# Mutating a minibinder against a transglycosylase domain-containing protein

The target was a transglycosylase domain-containing protein from Enterobacteriaceae.

Target sequence, possibly a single domain: MAAKRFLITLLSLPYLLLAEMVFKFRVKSIMEDYYKCIDYIRLSSISERSISLSLIDILRVAEDHRQLLHRGVDPVAILRTIYLRLFKNIHQGASTIDQQFVRTITKRYEKTVRRKIREQILAILIRKATTADDICIAYIYPVATLAMALMG

Starting minibinder: MRILILKVSKNEIIKITFKGNKITLKILRRENEDDDDGEILRSIEMPDVEYVILFVFNYLGGGSDKVKSKYKEEDD

Folding the sequences together gives this model.
């Protein structure tokens, strides 16, 4: 596990450096979305501390099984997606749970490279400021709230 | 194929299989704590991950932190 985590971090370095620069220079539009994401994550974490780690594992296995190995962006998934598109003509997403969460909060669905890079930067920044588990909790919070209502 | 095993109790597990877009949830009775398989008590095809989360949440009576999980990958 440690060796895989190190390699994935190394492959992610361009994204990590870009995210650090964006944060250091306080790019206004990024910071607005960043704090929106952070506030939601922290409120969800306080409100739903009873969400089981088993439920998070279900989400992680289904959507982003390398979440505990990457830092918000999964370069292995990106390389696999490029390979499948170029050599198999298969279109498959490479988005992490962190990126999907960002997309849900920011409500930005443009199909542009700029939007995708922006999302990746935000995913890295929120992952650095919080935890993978807290992001997962925030992501499934609406589903868990509905489940509790149905039990009630 | 990705498999998540939730250890509900000594003799009961929930086995969730993700194969492509297909999600299968099985409730199994096992003989030993070390077994990852056993008698199938119930088998349900799940339409998406949200349904799996809702089902498991309801089945466990909320979020039980004592339920341990085991992940494995198998070839099709």
């Amino acid at each position: 596990m440690a060796a895989k985590r190190f390699l994935i971090t190394l492959l992610s370095l361009p994204y990590l450096l870009l995210a650090e620069m964006v944060f250091k220079f306080r790019v206004k539009s990024i910071m607005e979305d960043y704090y929106k994401c952070i506030d939601y994550i922290r409120l969800s974490s306080i409100s739903e501390r009873s969400i089981s780690l088993s439920l998070i594992d279900i989400l992680r296995v289904a959507e982003d099984h390398r979440q505990l190995l990457h830092r918000g962006v999964d370069p292995v998934a990106i390389l696999r997606t490029i390979y499948l598109r170029l050599f198999k003509n298969i279109h498959q997403g490479a988005s992490t749970i962190d990126q999907q969460f960002v997309r849900t909060i920011t409500k930005r669905y443009e199909k542009t490279v700029r939007r995708k890079i922006r999302e990746q930067i935000l995913a890295i920044l929120i992952r650095k400021a919080t935890t993978a588990d807290d992001i997962c909790i925030a992501y499934i919070y609406p589903v868990a709230t509905l489940a509790m209502a149905l039990m009630g | 194929m990705r498999i998540l095993i939730l250890k509900v109790s000594k003799n009961e597990i929930i086995k969730i299989t993700f194969k492509g877009n297909k999600i299968t949830l099985k409730i199994l009775r096992r003989e030993n704590e070390d077994d990852d398989d056993g008698e199938i008590l119930r088998s349900i095809e799940m339409p998406d991950v949200e349904y799996v989360i809702l089902f498991v949440f309801n089945y466990l009576g909320g979020g039980s932190d004592k339920v341990k999980s085991k992940y494995k990958e198998e070839d099709d």

All structures and binding changes described here were computed, not measured.

## 1. Phe18Arg, Val49Ala and Ser64Thr

Relative to the starting sequence, Phe18Arg, Val49Ala and Ser64Thr made the predicted interaction much stronger. Binder Phe18 had rested against target Val61 and Ala62, whereas arginine hydrogen-bonded to the Ala62 backbone. Binder position 49 shifted its contact from target Ala62 to Glu63. In a binder loop, Thr64 kept serine's backbone hydrogen bond to target Ser52, added bonds to Ser52 and Ser54, and touched Leu55.

The added hydrogen bonds may have outweighed losses elsewhere, including binder Val67's bond to target Ser54, but no single mutation could be credited. This candidate became the parent sequence.

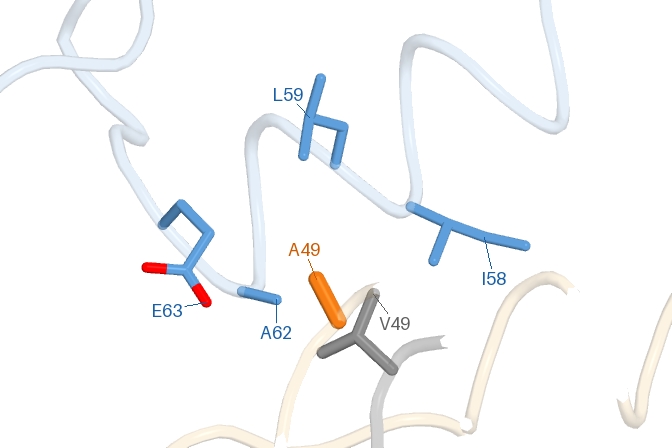
Val49Ala, with the old side chain in gray, the new one in orange, and target Ile58, Leu59, Ala62 and Glu63 in blue. Throughout, dashed lines are the polar contacts of just the one model drawn; the discussion ignores those that don't recur across predictions.

## 2. Arg2Ser, Arg18Glu and Thr64Tyr

With Arg2Ser, Arg18Glu and Thr64Tyr, the binder was expected to bind far more loosely. The replaced residues had hydrogen-bonded to target His65, Ala62, Ser52 and Ser54. The candidate could not be placed reliably on the target, so disruption of those bonds was only a possible explanation. The parent sequence was kept.

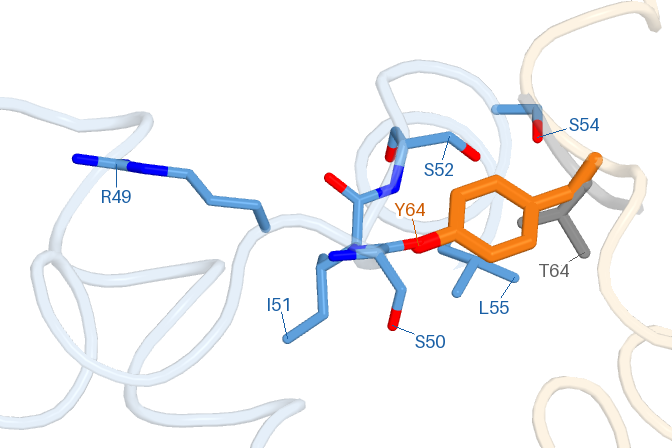
Thr64Tyr, laid onto the parent's pose near target Ser52, Ser54 and Leu55.

## 3. Glu50Phe

Glu50Phe, compared with the parent sequence, was predicted to enhance affinity. From the binder's helix, both the old and new side chains lay against target Tyr139 and Val143. An aromatic ring probably suited this largely nonpolar patch better than a carboxylate, which is costly to remove from water. Although binder Ile53 lost contact with target Val143, and binder Leu54 with target Leu146, the mutation was carried forward.

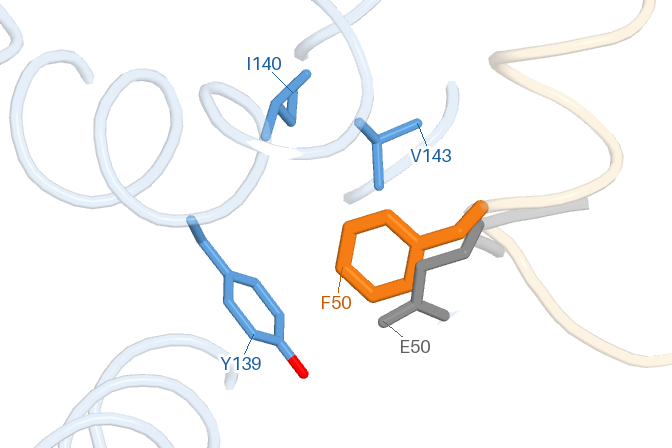
Glu50Phe beside target Tyr139, Ile140 and Val143.

## 4. Arg2Met, Leu4Val and Phe57Tyr

Arg2Met, Leu4Val and Phe57Tyr made the modelled interaction much weaker. On the binder's first strand, Met2 still touched target His65 but lacked arginine's hydrogen bond, and the shorter Val4 no longer reached target Asp57. On the binder's helix, Tyr57 exchanged a contact with target Leu55 for one with Ser50, perhaps because its hydroxyl preferred a polar neighbor. Any of these changes could have contributed, and none was retained.

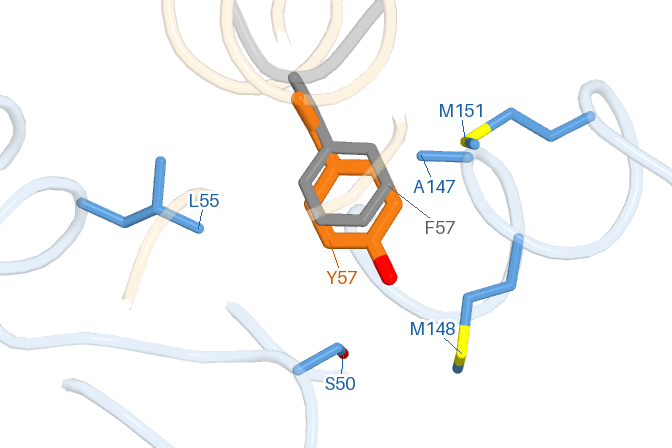
Phe57Tyr among target Ser50, Leu55, Ala147, Met148 and Met151.

## 5. Ile3Phe, Leu4Ile and Leu54Trp

Once Ile3Phe, Leu4Ile and Leu54Trp were introduced, predicted binding became far looser. Binder Ile3 had only grazed target Val61, while binder Leu4 had met target Asp57, Ile58 and Val61, and binder Leu54 had covered target Val143 and Ala147. Larger rings or altered branching may have spoiled the fit, but there was no dependable model of the complex to check. The candidate was dropped.

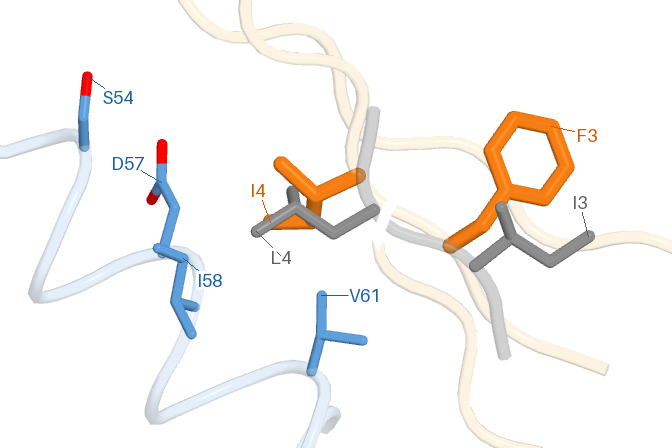
Leu4Ile and Ile3Phe near target Ser54, Asp57, Ile58 and Val61.

## 6. Ile3Tyr, Gly20Asn and Ile53Trp

Ile3Tyr, Gly20Asn and Ile53Trp were predicted to reduce affinity sharply. Binder Ile3 and Gly20 had been peripheral, brushing target Val61 and Gln92 respectively, but binder Ile53 had nestled among target Leu55, Ile58 and Ile140. Tryptophan was plausibly too large for that space, although the binding geometry was uncertain and the mutations were not separated. The parent sequence stood.

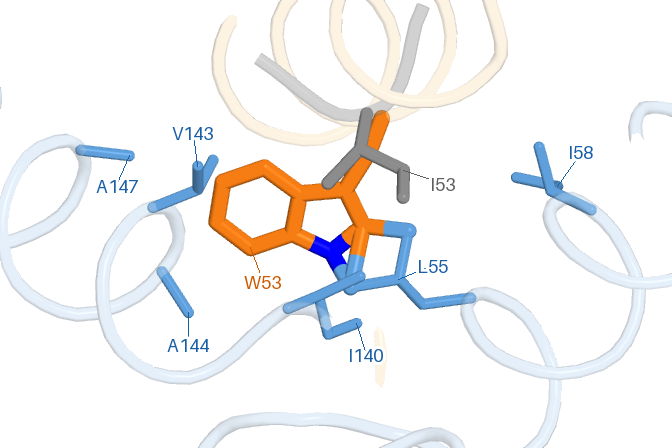
Ile53Trp with target Leu55, Ile58, Ile140 and Val143.

## 7. Arg18Trp, Met46Pro and Glu74Leu

Relative to the parent sequence, Arg18Trp, Met46Pro and Glu74Leu greatly weakened the computed interaction. Binder Trp18 spread over target Ile58, Val61 and Ala62 but gave up the hydrogen bond to the Ala62 backbone. Among other shifts, binder Thr64 lost its bond to target Ser54.

Binder positions 46 and 74 had no consistent target contact before or after. Proline lacks a backbone amide hydrogen, however, and could have disturbed the strand at position 46. All three mutations were discarded.

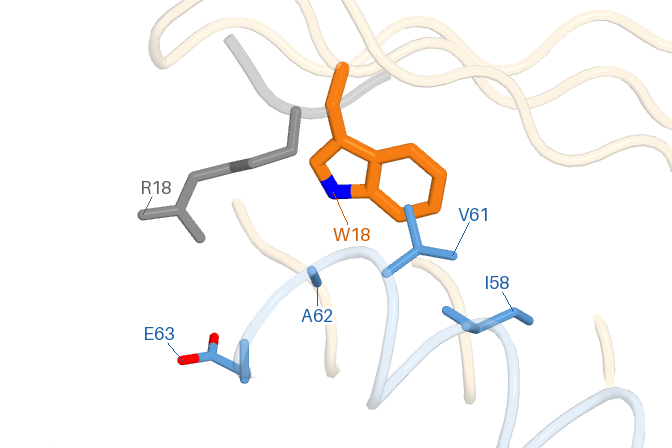
Arg18Trp beside target Ile58, Val61, Ala62 and Glu63.

## 8. Arg2Lys and Ile53Val

Carrying Arg2Lys and Ile53Val, the binder was expected to hold the target much more loosely. Both mutations preserved chemical character but shortened the side chain, which might have compromised binder Arg2's hydrogen bond to target His65 or binder Ile53's fit against target Leu55, Ile58 and Ile140. No trustworthy arrangement of the complex emerged, and the pair was set aside.

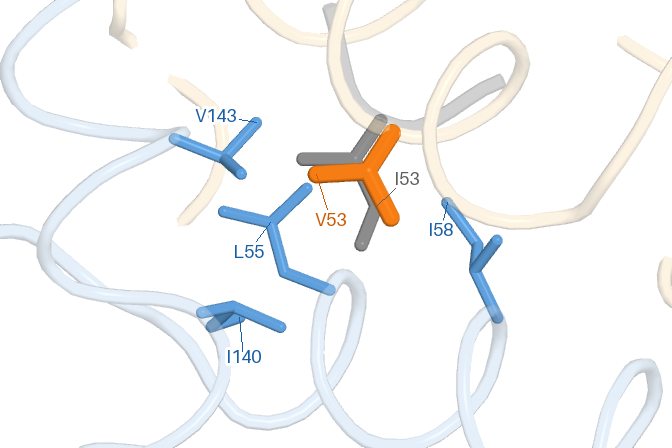
Ile53Val among target Leu55, Ile58, Ile140 and Val143.

## 9. Arg2Lys

Arg2Lys alone was predicted to reduce affinity greatly. Lysine remained against target His65 but lost the hydrogen bond, as methionine had in candidate 4. Positive charge therefore seemed insufficient, and the reach and bonding geometry of arginine's guanidinium group probably mattered. The binder kept Arg2.

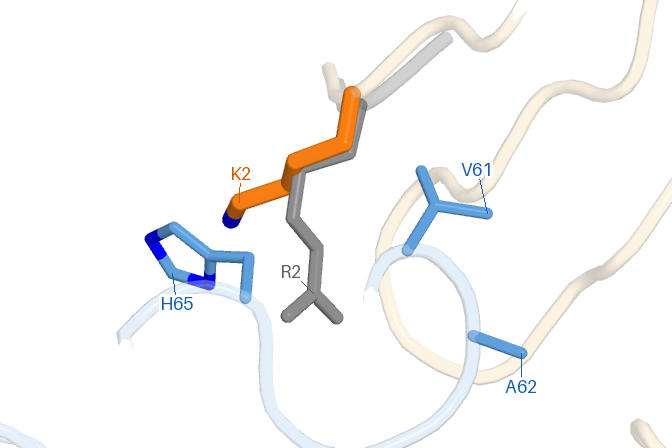
Arg2Lys near target Val61, Ala62 and His65.

## 10. Ile16Val and Arg18Thr

Ile16Val and Arg18Thr, both on the binder's second strand, made the predicted interaction weaker. Valine, one carbon smaller, lost isoleucine's contact with target Ile58. Threonine touched target Val61 and Ala62, and hydrogen-bonded to the backbone of Val61 in place of Ala62. Either the lost packing or the relocated bond could have been responsible, and neither mutation was adopted.

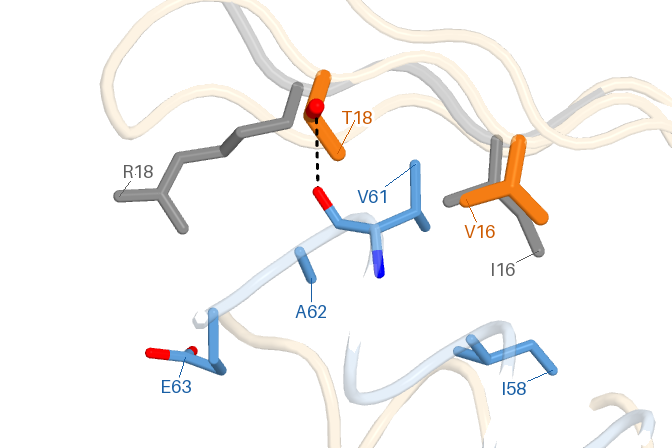
Arg18Thr and Ile16Val with target Ile58, Val61, Ala62 and Glu63.

## 11. Val67Ile

With Val67Ile, the binder was modelled as binding more loosely. This loop position only skimmed target Ser54 with either side chain, so the contacts did not explain the result. Valine stayed.

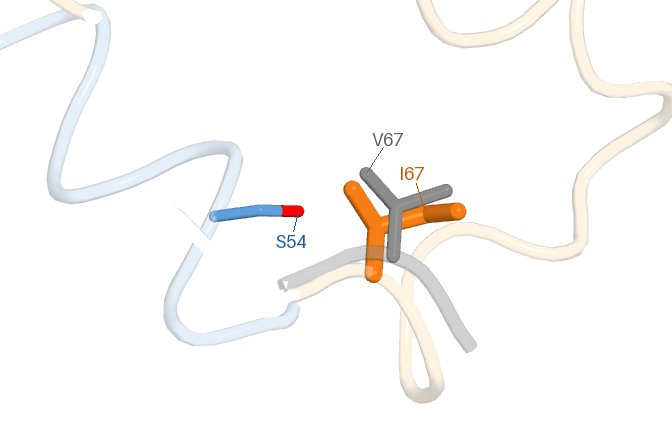
Val67Ile beside target Ser54.

## 12. Ala49Phe

Ala49Phe, compared with the parent sequence, caused a large fall in predicted affinity. Alanine, on the binder's helix, had sat against target Glu63. A bulky ring may not have fitted beside that acidic residue, though the candidate's placement was too uncertain to show this. The mutation was rejected.

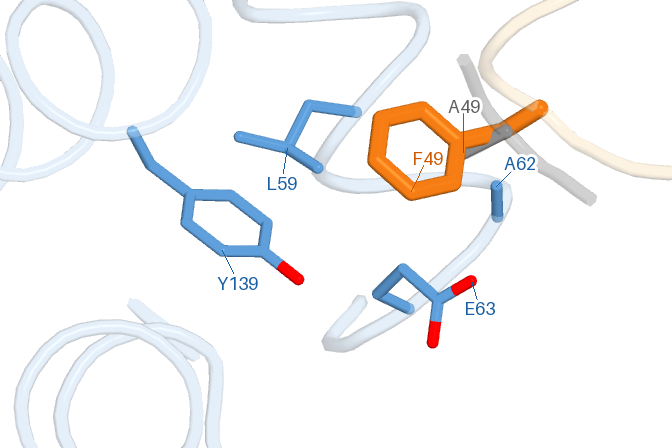
Ala49Phe near target Leu59, Ala62, Glu63 and Tyr139.

## 13. Ala49Val and Asn58Met

Ala49Val and Asn58Met made the computed interaction stronger. Valine, the original residue at binder position 49, kept alanine's contact with target Glu63 and also reached Ile58, Leu59 and Ala62. Further along the binder's helix, Asn58 had scarcely met target Met151, whereas methionine lay against Ala147, Leu150 and Met151.

Binder Arg2 also bonded to the backbone of target Val61, and binder Ile53 regained target Val143. Both mutations plausibly improved nonpolar packing, though their separate contributions were unknown. This candidate became the parent sequence.

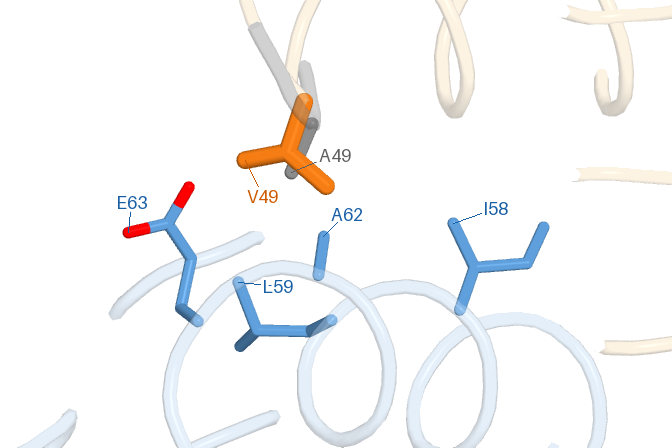
Ala49Val among target Ile58, Leu59, Ala62 and Glu63.

## 14. Arg18His and Phe57Thr

After Arg18His and Phe57Thr, the binder was expected to bind far less tightly. In the new parent, binder Arg18 formed a salt bridge with target Glu63, which histidine replaced with a hydrogen bond to the Ala62 backbone. Binder Phe57 had spanned target Leu55, Ala147, Met148 and Met151, but threonine reached only Ala147. Losing the charge pair, the broad hydrophobic cover or both probably mattered. The parent sequence was retained.

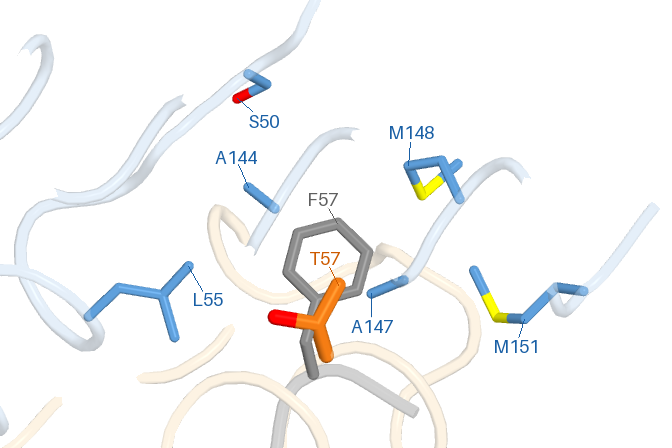
Phe57Thr with target Leu55, Ala147, Met148 and Met151.

## 15. Ser69Pro

Ser69Pro was predicted to lower affinity steeply. Serine, on the binder's fifth strand, had hydrogen-bonded to target Asp57, while proline merely touched it. Proline has no donor to offer a carboxylate and may also have distorted the strand. Serine was kept.

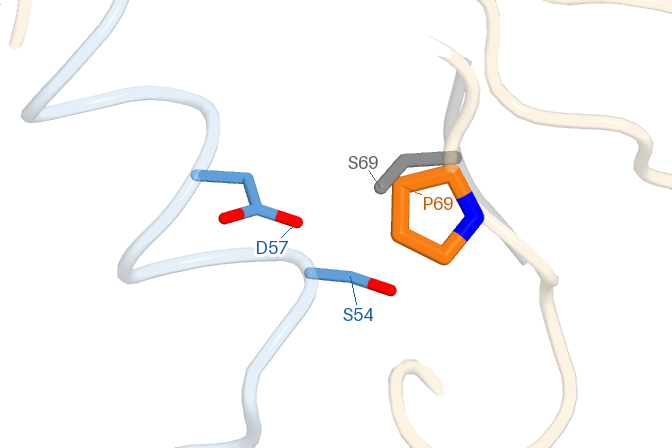
Ser69Pro beside target Ser54 and Asp57.

## 16. Val49Lys and Val56Trp

Relative to the parent sequence, Val49Lys and Val56Trp made the predicted interaction much weaker. Both binder valines had contacted target Ile58, with Val49 also meeting target Leu59, Ala62 and Glu63. Lysine might have paired with the glutamate, but burying its charge or accommodating tryptophan could have cost more. Without a reliable bound structure this remained conjecture, and the candidate was dropped.

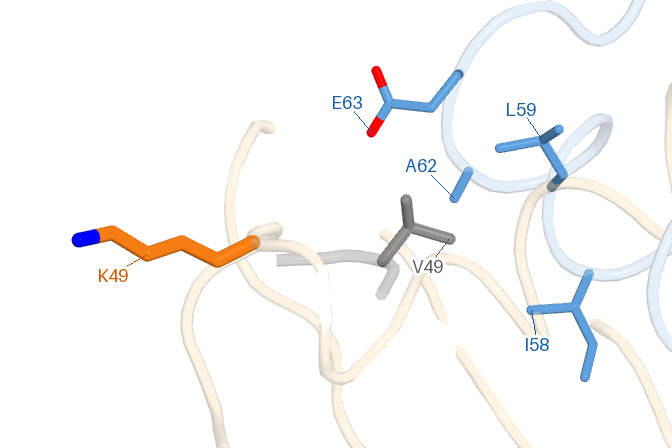
Val49Lys, laid onto the parent's pose near target Ile58, Leu59, Ala62 and Glu63.

## What this target wants from a binder

Candidate 13 was the best design, with a confidently modelled interface and much stronger predicted binding than the start. Its net mutations were Phe18Arg, Glu50Phe, Asn58Met and Ser64Thr.

Final sequence: MRILILKVSKNEIIKITRKGNKITLKILRRENEDDDDGEILRSIEMPDVFYVILFVFMYLGGGTDKVKSKYKEEDD

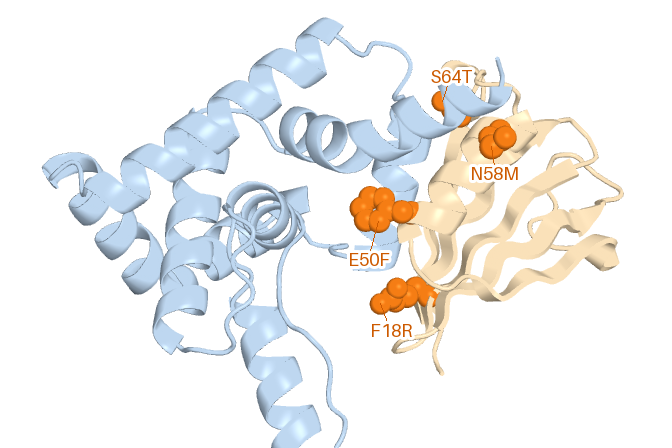
The final complex, with the target in pale blue, the binder in pale orange and side chains that differ from the start as orange spheres.

The predictions favored a hydrophobic center built from moderately sized side chains. Binder Leu4, Leu6, Ile16, Val49, Val52, Ile53 and Val56 gathered around target Ile58. Larger nonpolar residues suited the adjoining surface, with binder Phe50 on target Tyr139 and Val143, and binder Phe57 and Met58 on target Ala147 and Met151. Of the retained mutations, only Glu50Phe was tested alone.

Around this center, the predictions favored specific polar partners: binder Arg2 by target Val61 and His65, binder Arg18 by target Ala62 and Glu63, binder Thr64 by target Ser52 and Ser54, and binder Ser69 by target Asp57.

Single mutations argued against lysine at binder position 2, phenylalanine at 49, proline at 69 and, less strongly, isoleucine at 67. More tentatively, combined mutations argued against tryptophan at 53, 54 or 56, against replacing Arg18, and against shrinking the side chains at 4, 16 or 57.